Designing a minibinder against a Chitinophaga nucleotidyl transferase domain

A glutamate on a helix, with a greasy leucine right beside it, is the landmark of this binding site. It belongs to our target, the polymerase nucleotidyl transferase domain-containing protein of Chitinophaga eiseniae, and the binder is a 92-residue helical miniprotein. All structures and binding effects here are computed predictions, not measurements.

The target sequence: MDLETIIQELKIVESNLVSIKPSIECYLFGSILTNPQLANDIDVLILYEDNRLLDIVKHEFNLLSTYYPIHLSCFTFSEQRELNFVKGQKALKIFSL

The starting binder: MREKLAAVLREARSLRDAIDPDAPEADASREEVLAFIRFVRDTLGGDLPPNVARYLDRYEASARGPEFDPNSRRARRRLAALAAYFEAELRQ

The two are predicted to dock like this:
Amino acid sequence: MDLETIIQELKIVESNLVSIKPSIECYLFGSILTNPQLANDIDVLILYEDNRLLDIVKHEFNLLSTYYPIHLSCFTFSEQRELNFVKGQKALKIFSL
Amino acid sequence: MREKLAAVLREARSLRDAIDPDAPEADASREEVLAFIRFVRDTLGGDLPPNVARYLDRYEASARGPEFDPNSRRARRRLAALAAYFEAELRQ
């Protein structure tokens, strides 16, 4: 898969969510970063605070999943602080709202 | 190492899925959470990453505390976070 195309698609998701102000961060990790030409799926991480807005965020990613093999992982910011998943997976931040 | 990660992932998912904070018949116990923590430590052994070790230490301290509710949303989320961590390691 083409990493720059995926980043562009995620920026479109960002634009669709900006008015809601969901207080999230979006990252890529896994094989799409390390070996994109051989990657079979796209690992996306969402850090969130407000569980009620998370369903709206997930809906936008479900729409994107009709075109790309998205694997979505969602953690609260508190869980990220405890596990440091971002550093452990060398995740790339794509956007913050 | 992959078989160890699969085993701990399977157990994390199993216990996570047993916790439903909205169900009247939820029956996860403190003892099951502590047994799971021990299982992860024993199974990974010397391969236990330091960040996971610290997370398990904090989880165990909470689980032994007087206000711990093994059937809470918080308890379920702790297991979900570990499951996602182990799954990501397996996908490498």

That glutamate and leucine are the target's E82 and L83, which face the binder's third helix. The binder's fourth helix runs past the target's E79, a strand spanning H71 to F75, the aromatic F29 and F85, and an acidic pair, D41 and D43. Each candidate makes one or more swaps in the binder and is compared with the parent sequence, meaning the best design up to that point.

Is binding to the target enhanced by Y55K? Prediction: No, it is greatly diminished. The binder's Y55, on helix 3, rests its ring against the target's E82 and L83. Lysine might seem a natural partner for the glutamate, but the model cannot place this candidate with confidence. A flexible, charged chain is probably a poor substitute for a broad ring next to leucine.

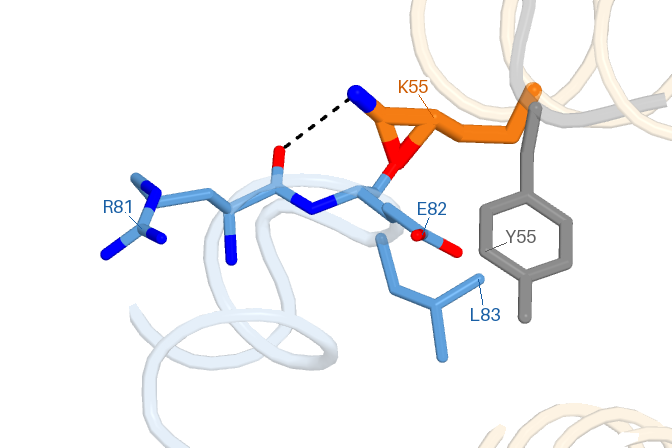
Y55K beside the target's R81, E82 and L83, with the old side chain in gray, the new one in orange and target residues in blue. Throughout, dashed lines are the polar contacts of just the one model drawn; the text counts only contacts that most of the models share.

Judge the Y55E candidate: does binding drop? Prediction: Yes, it drops sharply. Again there is no dependable docked structure. Glutamate would bring a negative charge up to the target's E82, but since the positive lysine also fares badly, the missing ring is the simpler explanation.

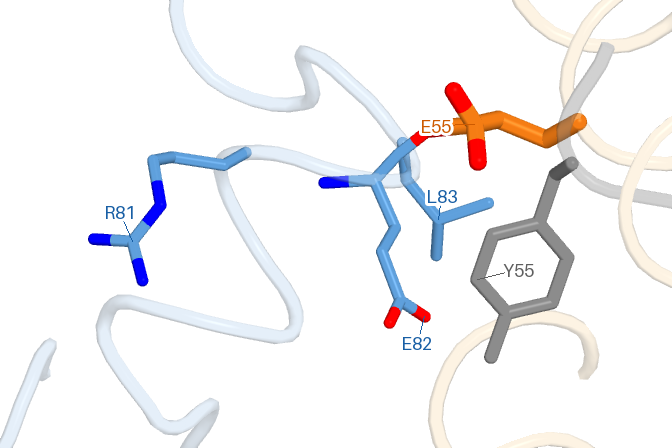
Y55E with the target's R81, E82 and L83.

Does Y55Q retain less affinity than the parent sequence? Prediction: Yes, far less. Glutamine is neutral, yet its binding mode is just as uncertain. Avoiding charge is apparently not enough to replace the tyrosine's contact with the target's E82 and L83.

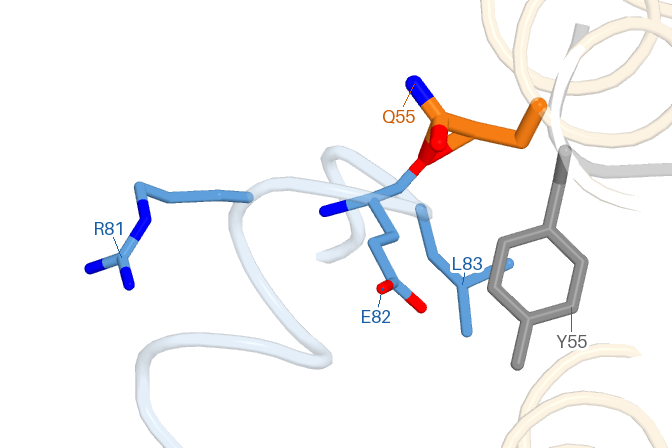
Y55Q with the target's R81, E82 and L83.

Is Y55N/R78Q an improvement on the parent sequence? Prediction: No, it's a step backward. The binder's N55 hydrogen-bonds to the target's E82 and still touches L83. On helix 4, however, Q78 finds no lasting partner where arginine formed a salt bridge to E82, and the binder's Y85 loses contact with the target's F85. This candidate alone cannot tell us which swap costs more.

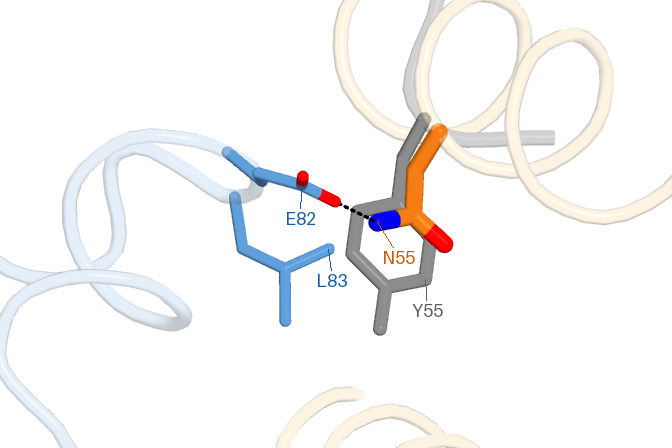
The Y55N swap of this pair, with the target's E82 and L83.

Is binding enhanced by Y55N alone? Prediction: No, it is diminished. The asparagine is enough to cause a loss even with the binder's R78 intact, and this time its placement against the target's E82 and L83 is unresolved. The contacts do not explain why it suffers less than lysine, glutamate or glutamine. The starting design remains the parent sequence.

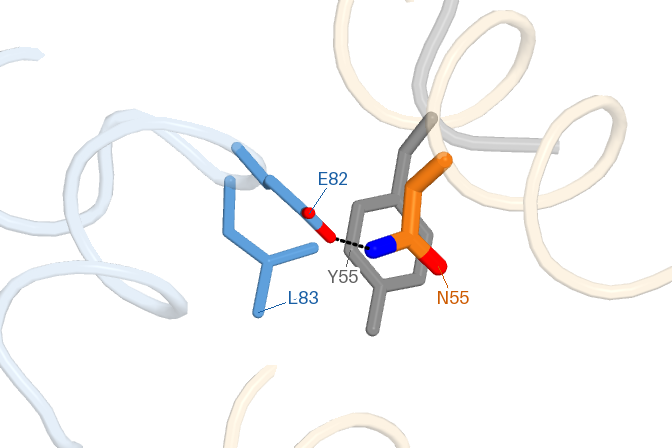
Y55N alone, with the target's E82 and L83.

Judge L82R/R91E: does binding drop? Prediction: Yes, steeply. Both swaps are on helix 4, where the binder's L82 only grazes the target's L83, while R91 forms salt bridges to D41 and D43 and leans on H71. The candidate yields no reliable complex. An acid facing acids is a plausible culprit, as is a new charge near the target's leucine, and the two effects are not separated here.

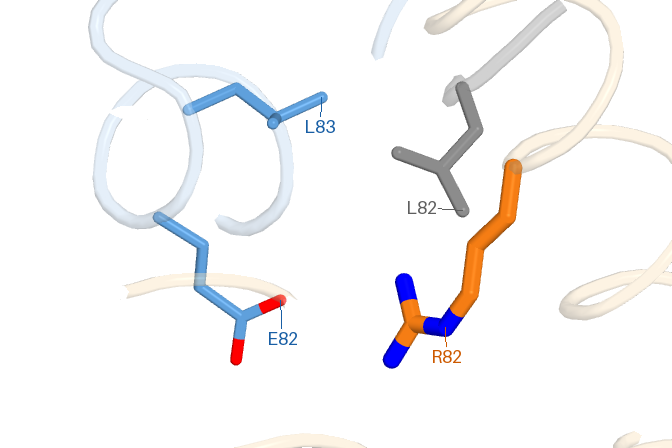
L82R, laid onto the earlier design's pose, with the target's E82 and L83.

Does N51Q retain less affinity than the parent sequence? Prediction: No, it holds more. The binder's N51, on helix 3, hydrogen-bonds to the backbone of the target's L83, whereas the longer glutamine lies against that residue instead. Elsewhere, the binder's R77 gains a hydrogen bond to the backbone of the target's C74 and closer contact with E79. The extra methylene may suit the leucine and let helix 4 settle differently. N51Q joins the parent sequence.

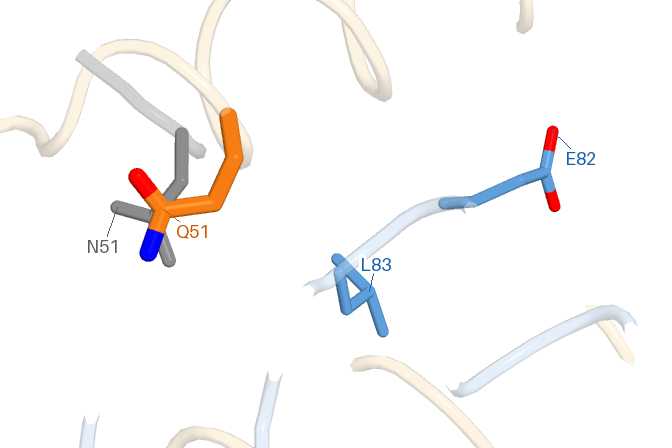
N51Q with the target's E82 and L83.

Is Y85M an improvement on the parent sequence? Prediction: No, it's a long step backward. In the parent, the binder's Y85 on helix 4 nestles against the target's L83 and F85. With methionine, no convincing arrangement emerges. Methionine is hydrophobic too, so the size and flat shape of the tyrosine probably matter, though a role for its hydroxyl is not ruled out.

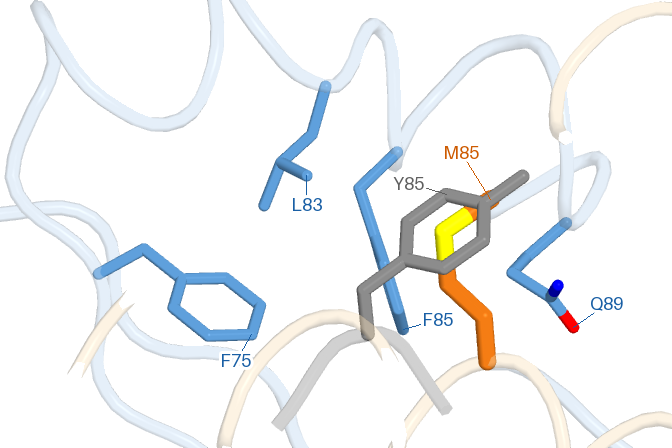
Y85M with the target's F75, L83, F85 and Q89.

Is binding enhanced by A88T? Prediction: No, it is diminished. The binder's A88, on helix 4, sits against the target's F29 and F85. Threonine keeps those contacts and adds Q89, but the binder's R77 loses its close fit with E79, and its Q92 loses a hydrogen bond to the target's Q89. The branched side chain, which helices tolerate less well than alanine, may wedge the surfaces apart.

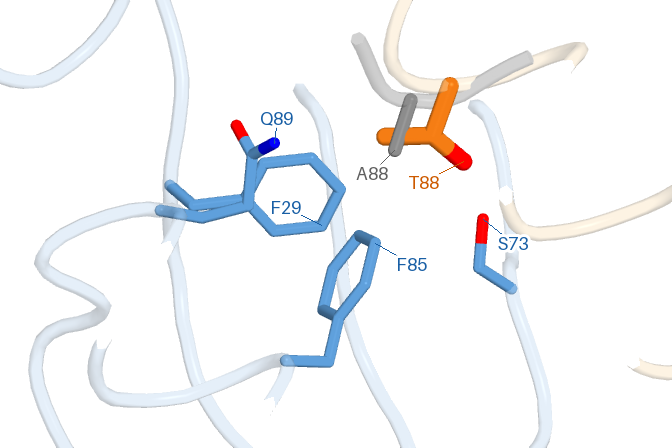
A88T with the target's F29, S73, F85 and Q89.

Judge A84Q: does binding drop? Prediction: No, it climbs. One helical turn from position 88, the binder's A84 touches the target's F75. Glutamine keeps that contact and reaches the backbone of C74 with a hydrogen bond. This alanine appears to leave room beside the strand that a longer side chain can use. A84Q is carried forward.

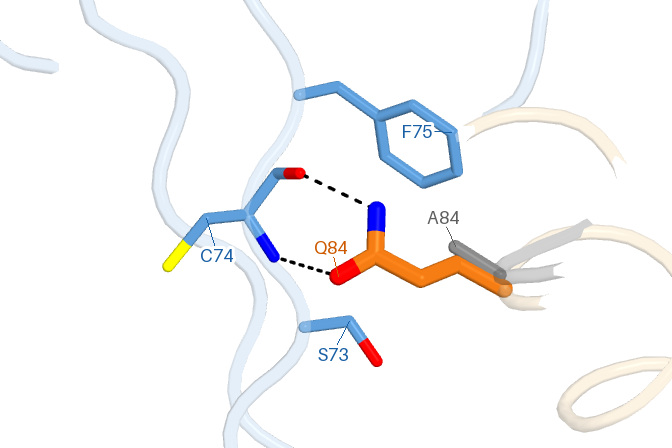
A84Q with the target's S73, C74 and F75.

Does Y55F retain less affinity than the parent sequence? Prediction: No, it holds more. Phenylalanine covers the target's E82 and L83 as tyrosine does, and the binder's R78 regains its salt bridge to E82, which had lapsed in the parent. Together with the polar swaps at this position, that suggests the ring is what counts and the hydroxyl is dispensable. Y55F enters the parent sequence.

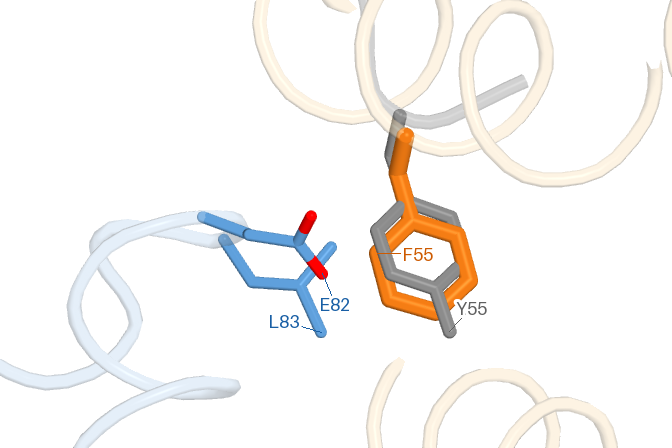
Y55F with the target's E82 and L83.

Is D69N an improvement on the parent sequence? Prediction: No, it's on par. Position 69 lies in a binder loop, and neither aspartate nor asparagine makes a persistent contact with the target. Removing a negative charge this far from the interface seems to matter little, and the parent keeps D69.

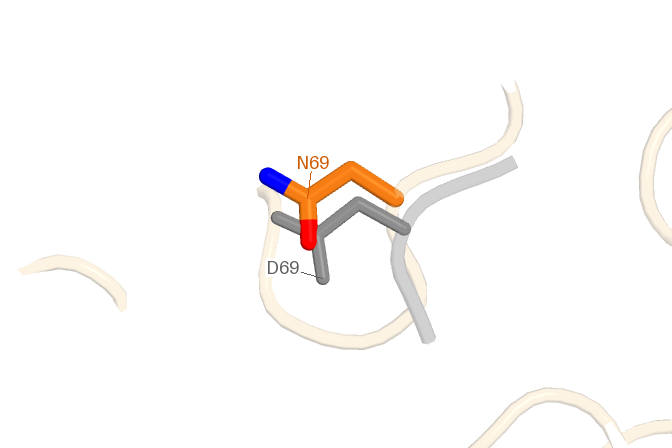
D69N, with no target residue near enough to be drawn.

Is binding enhanced by Q84Y/Q92R? Prediction: Yes, it is enhanced. The binder's Y84 gives up glutamine's hydrogen bond to the C74 backbone but stretches along the target's S73, C74 and F75. At the binder's tail, R92 trades glutamine's contacts with the target's Q89 for a hydrogen bond to the backbone of G88. Wider coverage of the strand and a new anchor at the tip could both help, and neither is tested alone. Both swaps are kept.

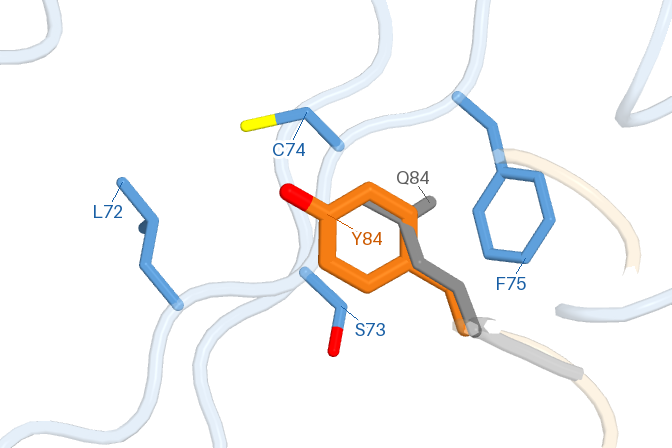
The Q84Y swap of this pair, with the target's L72, S73, C74 and F75.

Judge R91E on its own: does binding drop? Prediction: Yes, it drops. The binder's R91 loses its salt bridges to the target's D41 and D43 and its contact with H71, and the glutamate ends up near the like-charged D43. Attraction has likely turned into repulsion. This may account for part of the L82R/R91E loss, although the parent has changed since then.

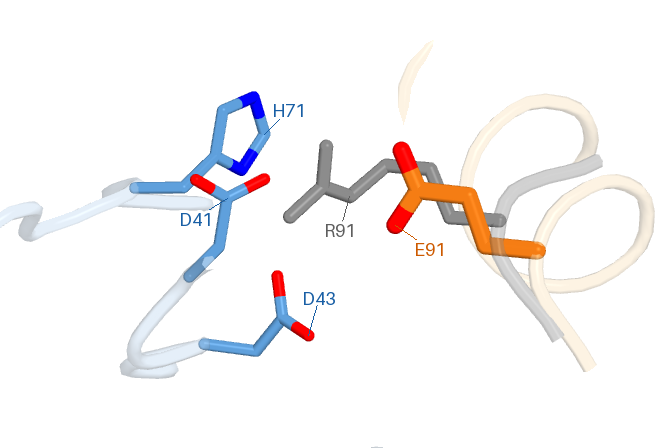
R91E with the target's D41, D43 and H71.

Does R77M retain less affinity than the parent sequence? Prediction: Yes, it retains less. The binder's R77, on helix 4, pairs with the target's E79 and donates a hydrogen bond to the C74 backbone. Methionine can do neither and rests against the target's Y48. That nonpolar contact apparently does not repay the polar ones it replaces.

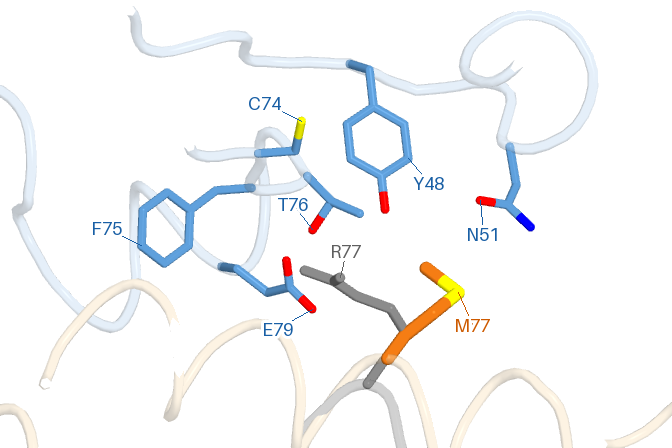
R77M with the target's Y48, N51, C74, F75, T76 and E79.

Is R58K an improvement on the parent sequence? Prediction: No, it's on par. The binder's R58, on helix 3, lies along the target's E82 and forms a salt bridge with it. Lysine only brushes E82, and the bridge from the binder's R78 disappears as well. The contacts do not explain why this costs so little, though the positive charge is preserved. The parent keeps R58.

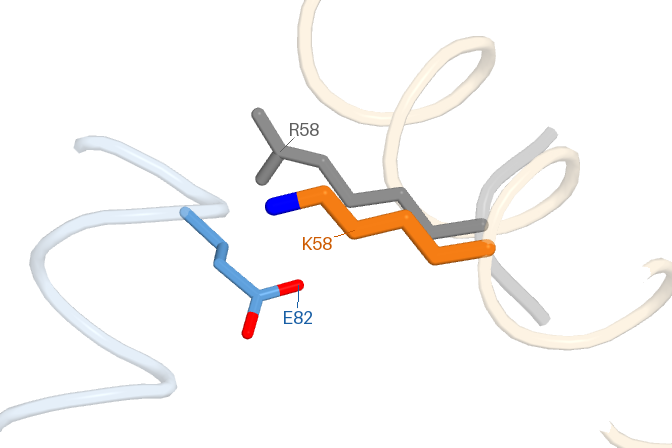
R58K with the target's E82.

The best design overall differs from the start by N51Q/Y55F/A84Y/Q92R. It is predicted to bind far better than the starting binder, and its interface is modelled with confidence.

The final binder: MREKLAAVLREARSLRDAIDPDAPEADASREEVLAFIRFVRDTLGGDLPPQVARFLDRYEASARGPEFDPNSRRARRRLAALAYYFEAELRR

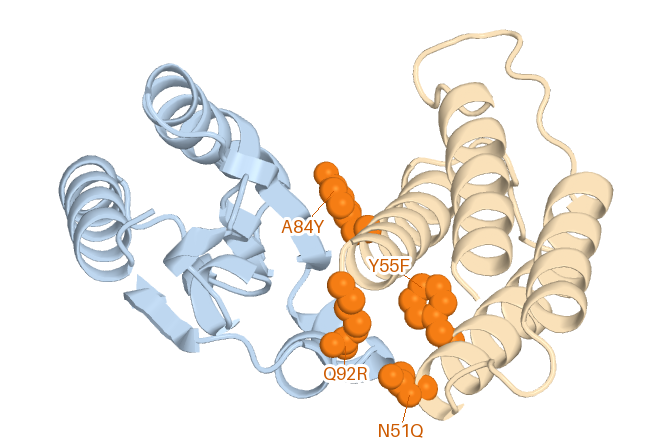
The whole final complex, with the target in pale blue, the binder in pale orange and the side chains that differ from the start as orange spheres.

What does this target want from a binder? The predictions favor aromatic cover around the target's L83, with phenylalanine at binder position 55 and tyrosine at 85, joined by glutamine at 51. Along the target's S73 to F75 strand, they favor something larger than alanine at binder position 84: glutamine helps, and tyrosine does better still when accompanied by arginine at 92. Position 88, against the target's F29 and F85, does better as alanine than as threonine.

Around those contacts, the predictions favor positive charges facing the target's acids, especially the binder's R77 at E79 and R91 at D41 and D43. The binder's R58 and R78 both meet E82, though lysine serves about as well at 58 and R78 is never changed alone. The swaps they disfavor are polar or charged replacements for the ring at 55, methionine at 77 or 85, branching at 88 and an acid at 91.